# Nanobody mutations against a Curtobacterium NlpC/P60 protein

The starting nanobody covered a surface of loops, short helical stretches and a strand on an NlpC/P60 domain-containing protein from Curtobacterium. Exposed aromatic side chains lay among small and polar residues there.

Target: MAPAPSSPSKAAGAISYARGQLGEAYVLGGAGPTTWDCSGLVMMAYSSQGIATGGHNVVWQYNYFKSIGRLVPLSQRQPGDILFYSSNGTASGAYHDSIVTSYGTMVEAARPGVGVVERAIWLPNQLMPYVARPSGSL

Starting nanobody: QVQLVESGGGLVQPGGSLRLSCVDSRSSLNILYRNWYRQAPGKERELVAALNGGGIAQSADSVKGRFTISRDNAKNTVYLQMRDLKPEDTAVYYCNLVQADYGGVTPWGQGTQVTVSS

Modelled complex:
Amino acid sequence: MAPAPSSPSKAAGAISYARGQLGEAYVLGGAGPTTWDCSGLVMMAYSSQGIATGGHNVVWQYNYFKSIGRLVPLSQRQPGDILFYSSNGTASGAYHDSIVTSYGTMVEAARPGVGVVERAIWLPNQLMPYVARPSGSL
Amino acid sequence: QVQLVESGGGLVQPGGSLRLSCVDSRSSLNILYRNWYRQAPGKERELVAALNGGGIAQSADSVKGRFTISRDNAKNTVYLQMRDLKPEDTAVYYCNLVQADYGGVTPWGQGTQVTVSS
């Protein structure tokens, strides 16, 4: 599976940015510098690398990468990919996202009271069947 | 089971305005996004405007500067103010809510038809 045409080092940079926010609070509508929601963390992590993500909204992020041909099957996910959760398996049901840090782990702005954490990927029944690959794989 | 009710659509000439309403009687949920979608015949449903939990509004590039999402907490109502309407805005418009804390999204309602033609 060929990586996206952008630089693999930018995926690593986005992960490094997101890891720099570990422990910071989750606040609805947050996009930094010290408070985050799920799509705000994803957006700013990739913005730090000069990569657009479609906006501060999970659905727009998914559909942006779909429109530019950068969706990859979930089973082929790599560090830097954006992982999407959906209540109905479609983009219109998407409600959460995160950045893959290994095949089985992610960094996310999880929820109020939890904040930005790196953890095992969970809720496999709600994962979208595709991840977005904003840049090349690591 | 929550079902949102959309209203305010109609027939309007190009350049006209409409305000759509979406009533949600369950105001106690921790809502990440309040969204307006539209679906034209033969097309996929697309997100046109979103209001996040912090009160920041965003709209799709295709409607930027023309559509404004807002909320009236006292009435548990989300609005979509549409201005400078164009024939390509013709669609059924739907709202939904995205719940925080892995709570998912609300089911689709019946929607409200907006038709822009002379």
């Amino acid at each position: 599976m060929a990586p996206a045409p952008s630089s693999p080092s930018k995926a690593a940079g986005a992960i490094s940015y997101a890891r720099g926010q570990l422990g910071e609070a989750y606040v609805l509508g947050g996009a930094g510098p010290t408070t985050w929601d799920c799509s705000g963390l994803v957006m700013m992590a990739y913005s730090s690398q000069g990569i657009a993500t479609g906006g501060h909204n999970v659905v727009w992020q998914y559909n942006y990468f779909k429109s530019i041909g950068r969706l990859v099957p979930l089973s082929q996910r790599q560090p830097g990919d954006i992982l999407f959760y959906s209540s109905n398996g479609t983009a219109s049901g998407a409600y959460h996202d995160s950045i893959v840090t290994s095949y089985g782990t992610m960094v996310e702005a999880a929820r109020p009271g939890v904040g930005v954490v790196e953890r095992a990927i969970w809720l496999p029944n709600q994962l979208m069947p595709y991840v977005a690959r904003p840049s090349g794989s690591l | 089971q929550v079902q949102l009710v959309e209203s305010g659509g109609g027939l309007v000439q190009p350049g006209g305005s409409l305000r759509l309403s979406c009533v949600d009687s369950r105001s106690s949920l921790n809502i990440l996004y309040r969204n307006w979608y539209r679906q034209a015949p033969g097309k996929e449903r697309e997100l046109v405007a979103a209001l996040n939990g912090g009160g920041i509004a965003q709209s799709a590039d295709s409607v930027k500067g023309r559509f404004t999402i807002s909320r009236d907490n006292a009435k548990n109502t989300v609005y979509l103010q549409m201005r400078d309407l164009k024939p390509e805005d013709t669609a059924v418009y739907y709202c939904n809510l995205v719940q925080a804390d892995y709570g998912g999204v609300t089911p689709w309602g019946q929607g409200t038809q907006v038709t822009v033609s002379s």

Residues are numbered sequentially along each chain, without an antibody numbering scheme. The binder's CDR1 and CDR2 faced the target's L28–G29 loop and the stretch from N57 to W60, its CDR3 lay around target Y95, and its framework reached target S92 and W60.

All structures and binding effects here are computed estimates that only experiments could confirm. Each candidate was built from and compared with the incumbent, the best design up to that point.

## Y102F

Y102F was predicted to weaken binding. In CDR3, the tyrosine had rested against target Y95, H96, W122 and L123 and hydrogen-bonded to H96, E108 and W122. Phenylalanine keeps the ring without the hydroxyl, suggesting that the polar bonds mattered, although the candidate could not be placed reliably.

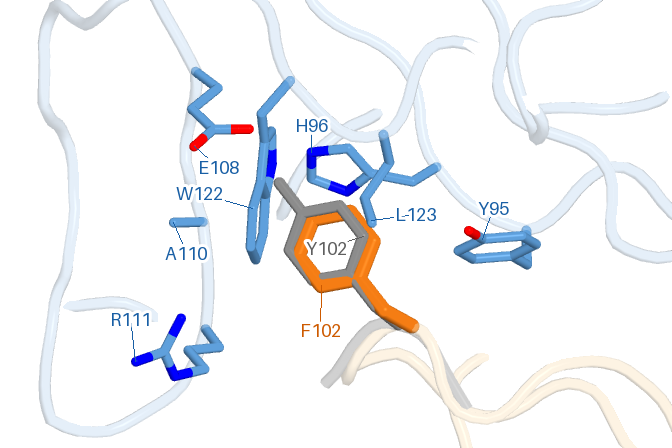
Y102F near target Y95, H96, E108 and W122, with the old side chain gray, the new one orange and target residues blue. Here and below, any dashes link polar atoms that lie close in one sampled model; the text follows the consensus of the predictions, so the two can differ.

## G53V/Y102D

G53V/Y102D was expected to hurt badly, and its position on the target was uncertain. Valine added bulk where the CDR2 glycine had grazed target L28. Aspartate removed the CDR3 ring and may have brought a negative charge near target E108. Either could have been responsible.

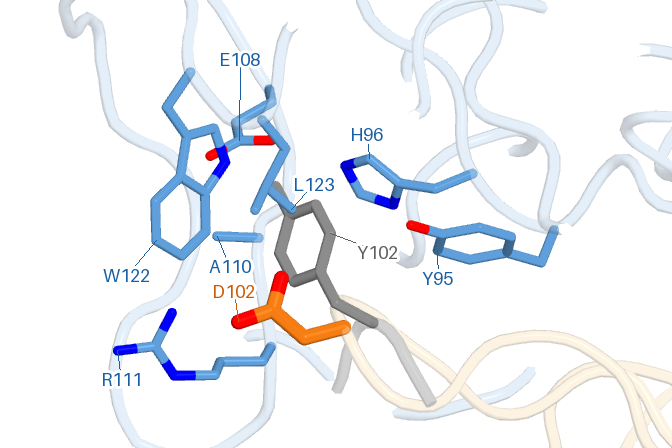
Y102D with target Y95, H96, E108 and W122.

## N52D/Y102R

The N52D/Y102R candidate was predicted to bind worse. In CDR2, D52 kept the contact with target G29 and added a hydrogen bond to H56, whose backbone also bonded to binder Q58. R102 still touched target Y95 and L123 but lacked the tyrosine's hydrogen bonds, and binder D101 lost its salt bridge to target R111. The CDR3 losses plausibly outweighed the gains.

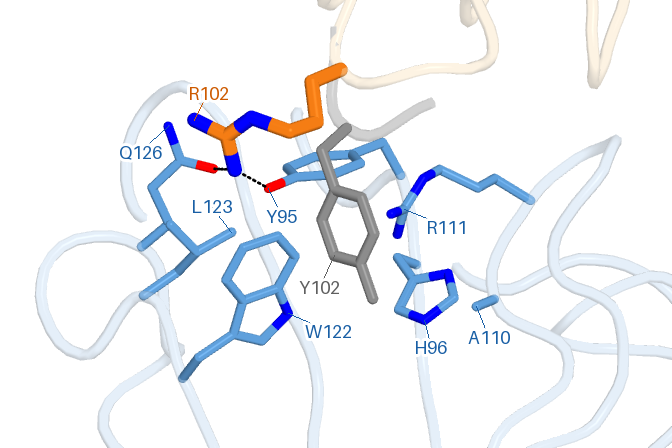
Y102R among target Y95, H96, R111 and L123.

## V98Y

V98Y was predicted to be very harmful. The CDR3 valine had sat against target Y95, and a much larger ring may not have fitted there. No dependable model of the complex was available to check this.

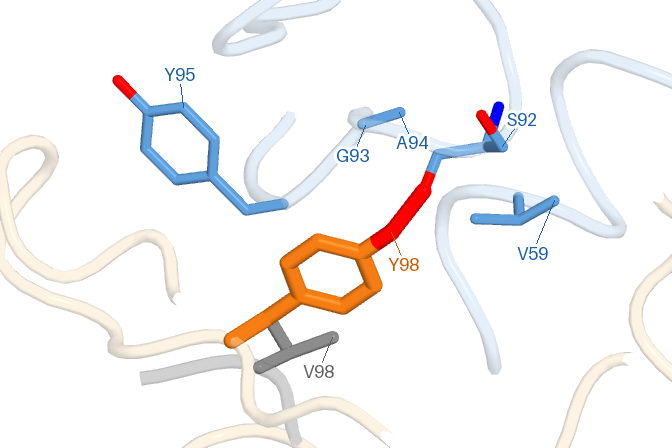
V98Y beside target S92, G93, A94 and Y95.

## N52Q

N52Q was predicted to weaken binding sharply. The asparagine had contacted target G29, and glutamine carries the same amide one carbon further out. With no reliable placement for the candidate, the size of the loss went unexplained.

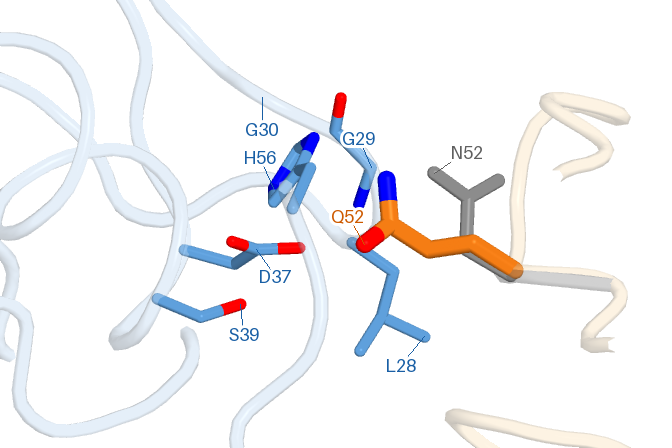
N52Q laid onto the incumbent's pose, near target L28, G29 and H56.

## Y33W/G103S

A much worse binder was predicted for Y33W/G103S, with no clear binding geometry. In CDR1, Y33 had hydrogen-bonded to target S39 and lain against N57 and V58, while G103 in CDR3 had skimmed target Y95. Both replacements were larger, so crowding was possible at either site.

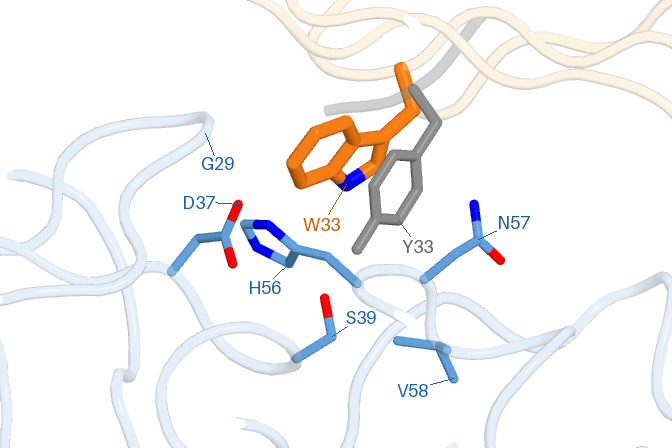
Y33W overlaid on the incumbent's pose, with target S39, N57 and V58.

## N30I

N30I was expected to hurt greatly. This CDR1 asparagine had only brushed target L28 and P112, which did little to explain the result. A branched, nonpolar side chain may have disturbed the binder's own loop, but the modelled complex was too uncertain to tell.

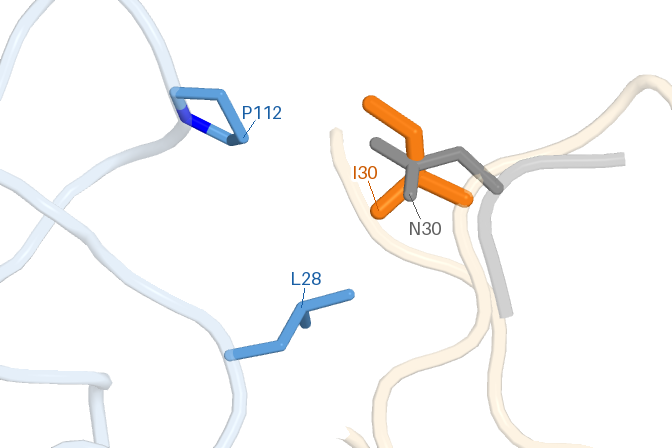
N30I next to target L28 and P112.

## L32Y/V105I

Together, L32Y/V105I were predicted to weaken binding severely. L32 in CDR1 had nestled against target L28 and D37, and V105 in CDR3 against target G93. Both mutations enlarged side chains already in contact, perhaps beyond the available room, and the new contacts could not be established.

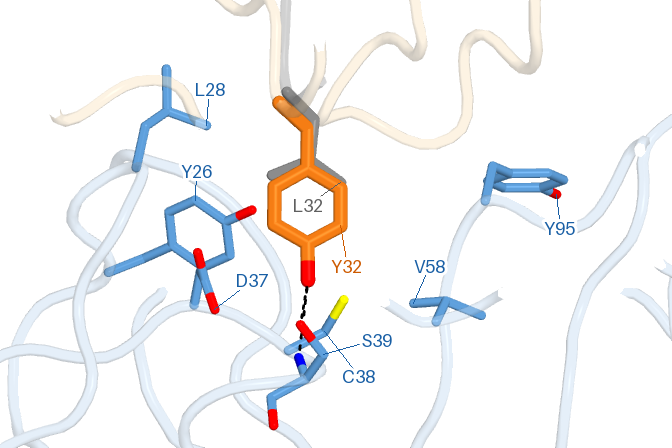
L32Y with target Y26, L28, D37 and Y95.

## G53S/G104Y

G53S/G104Y was predicted to bind far worse and had no trustworthy placement. G53 had lightly touched target L28, and G104 in CDR3 had done the same at target S87 and Y95. Glycine allows tight turns and close approaches, which either replacement might have prevented.

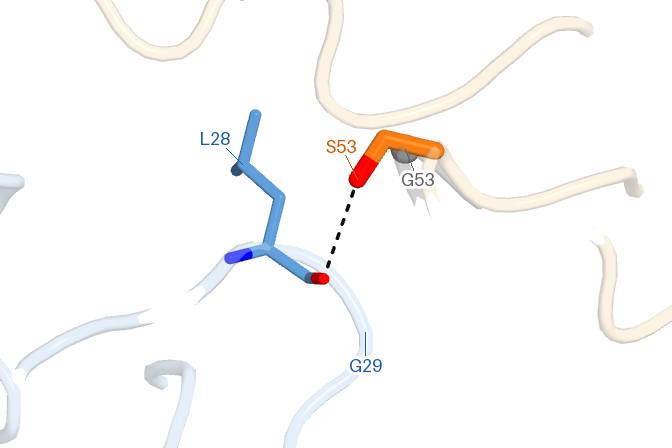
G53S beside target L28 and G29.

## G54M

G54M was predicted to be harmless, with no clear benefit. The CDR2 glycine's backbone hydrogen bond to the backbone of target L28 gave way to a methionine contact with G29. The exchange appeared roughly even, and the starting design remained the incumbent.

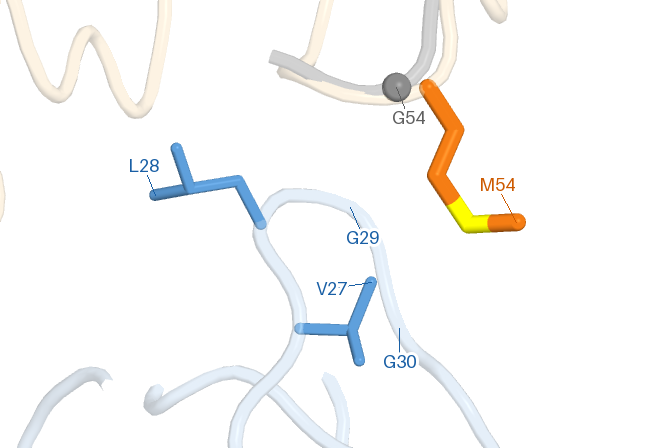
G54M along the target loop from V27 to G30.

## N30F/S59W

N30F/S59W was expected to be very harmful. Large aromatics replaced small polar residues at the rim, where N30 had grazed target L28 and P112 and CDR2's S59 had grazed target W60. No credible complex emerged, and the two effects could not be separated.

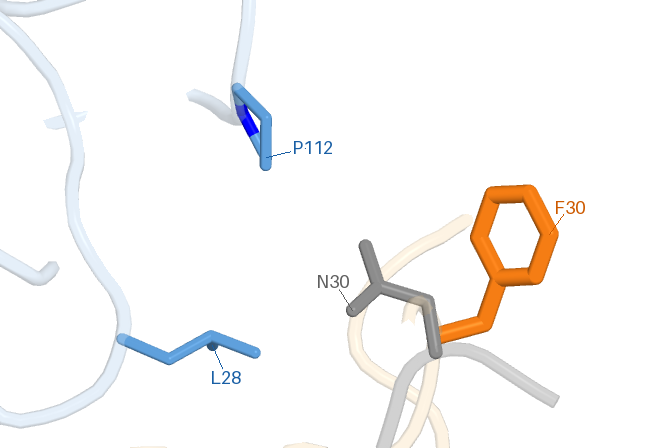
N30F near target L28 and P112.

## Y33F/Y102I

Predicted binding fell steeply with Y33F/Y102I. The pair removed the hydroxyl from Y33, which had bonded to target S39, and the whole aromatic group from Y102, which had lain by target H96 and W122. Lost hydrogen bonds were a plausible cause, though the candidate's placement was unresolved.

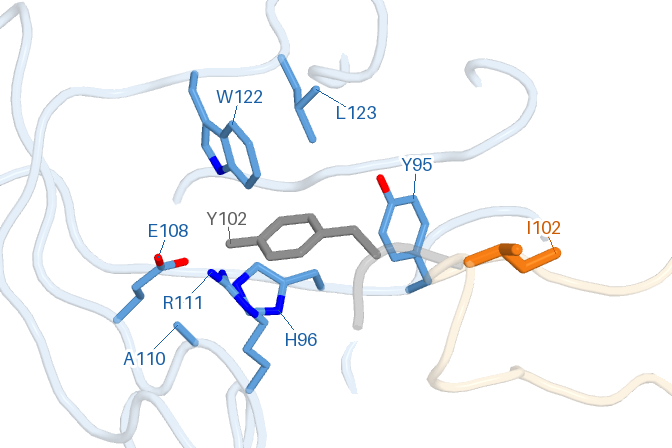
Y102I laid onto the incumbent's pose, with target Y95, H96, E108 and W122.

## L32I

L32I was predicted to bind much worse. Isoleucine matches leucine in size but branches nearer the backbone, which may have spoiled the fit against target L28 and D37 or altered CDR1. Its own contacts remained uncertain.

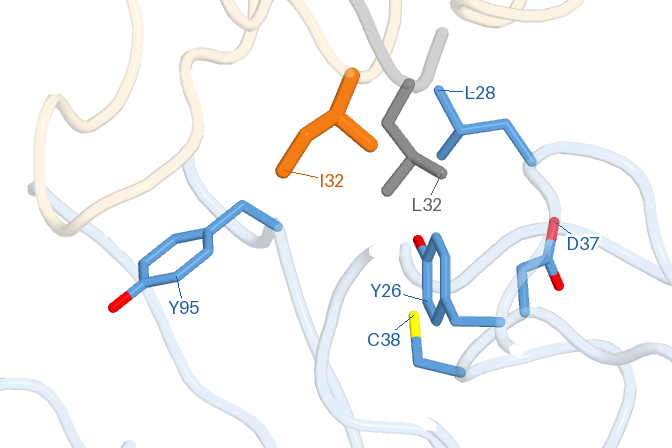
L32I among target Y26, L28 and D37.

## G54D

G54D was predicted to strengthen binding and became the incumbent. Like methionine, aspartate traded the backbone bond with target L28 for contact with G29. This time, binder N35 also gained a hydrogen bond to target N57, and binder Q58 gained one to the backbone of target H56. The benefit may therefore have been indirect, with the short, charged side chain letting the nanobody settle differently.

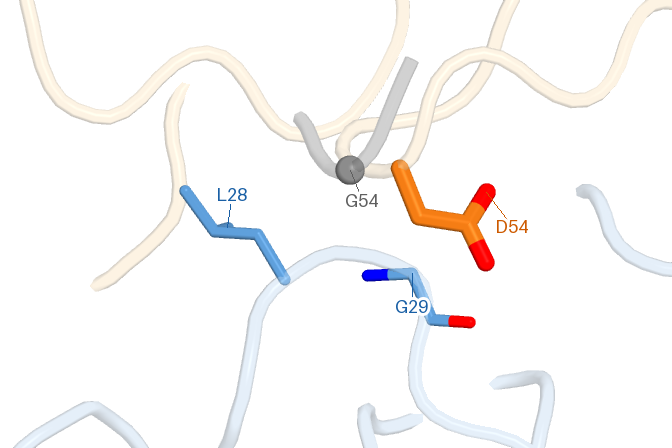
G54D beside target L28 and G29.

## N35D/Y102F

On the G54D incumbent, N35D/Y102F was expected to hurt severely, and no dependable pose was found. N35D replaced the CDR1 amide that bonded to target N57 with a charged group unable to donate a hydrogen bond. Y102F again removed the hydroxyl near target H96, E108 and W122. It had been unfavorable alone in the starting design, so N35D's share was unclear.

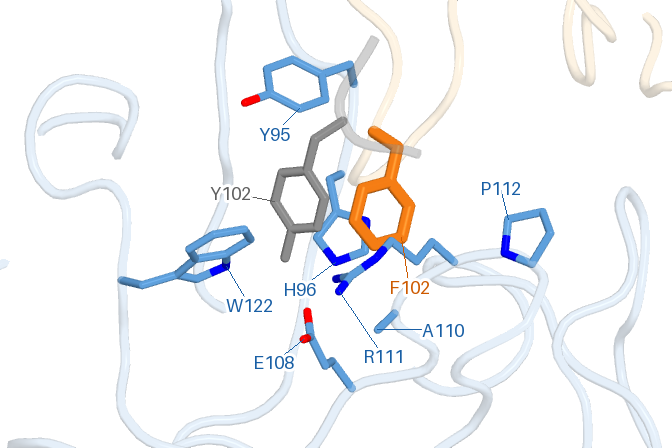
Y102F overlaid on the incumbent's pose, near target Y95, H96, E108 and W122.

## L32P/S59A

L32P/S59A was predicted to be strongly harmful, leaving the binding geometry in doubt. Proline removed the leucine that met target L28 and D37 and would have constrained the CDR1 backbone. Alanine trimmed a residue only marginally in contact with target W60. Proline was the likelier cause, but it was not tested alone.

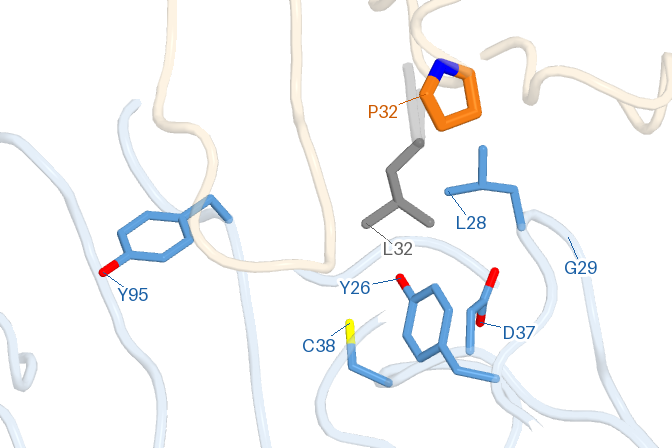
L32P laid onto the incumbent's pose, with target Y26, L28 and D37.

## N52R/A100L

N52R/A100L was predicted to bind better and replaced the incumbent. N52 had by then only skimmed target G29 and H56, whereas arginine lay along H56 and hydrogen-bonded to both its side chain and its backbone. In CDR3, A100 had sat against target Y26, but leucine merely brushed Y26 and L28.

Elsewhere, binder L32 moved from target L28 and D37 to Y95, and binder Y33 lost its bond to target S39. Binder Q58 gained a hydrogen bond to target N57, and framework E44 formed a salt bridge with target K66. Arginine's reach and multiple donors offered a plausible explanation, but neither mutation was isolated.

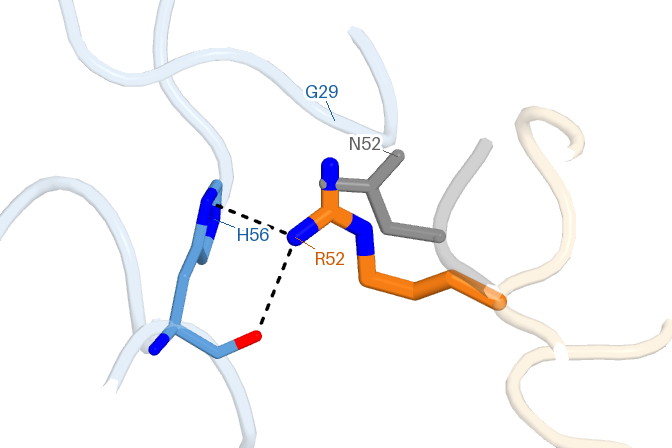
N52R with target G29 and H56.

## The final design

The best design overall carried N52R/G54D/A100L. It was predicted to bind far better than the starting nanobody, with moderate confidence in the modelled interface.

Final nanobody: QVQLVESGGGLVQPGGSLRLSCVDSRSSLNILYRNWYRQAPGKERELVAALRGDGIAQSADSVKGRFTISRDNAKNTVYLQMRDLKPEDTAVYYCNLVQLDYGGVTPWGQGTQVTVSS

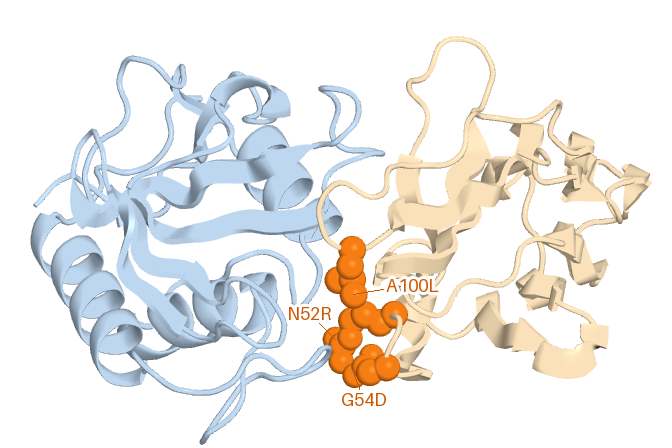
The whole final complex, with the target pale blue, the binder pale orange and the side chains that differ from the start as orange spheres.

## What the target wants from a binder

The predictions favored polar partners for target H56 and N57, supplied by binder R52 and Q58, and aspartate at binder position 54 beside target G29. Nonpolar contacts carried much of the rest. Binder L47 and A50 met target W60, Y33 lay along target N57 to V59, and L32 and V98 met target Y95. Binder Y37, W108 and V105 covered the target loop around S92 and G93, while E44 paired with target K66.

The predictions also favored keeping tyrosine at binder position 102. Every candidate that replaced it fared worse, although it was not among the final model's main contacts.

The clearest mutations to avoid were those predicted to hurt on their own: N30I, L32I, N52Q, V98Y and Y102F. Even conservative swaps could be costly. Replacing binder Y33 or the glycines at 53, 103 and 104 also looked unfavorable, but that evidence came only from paired mutations.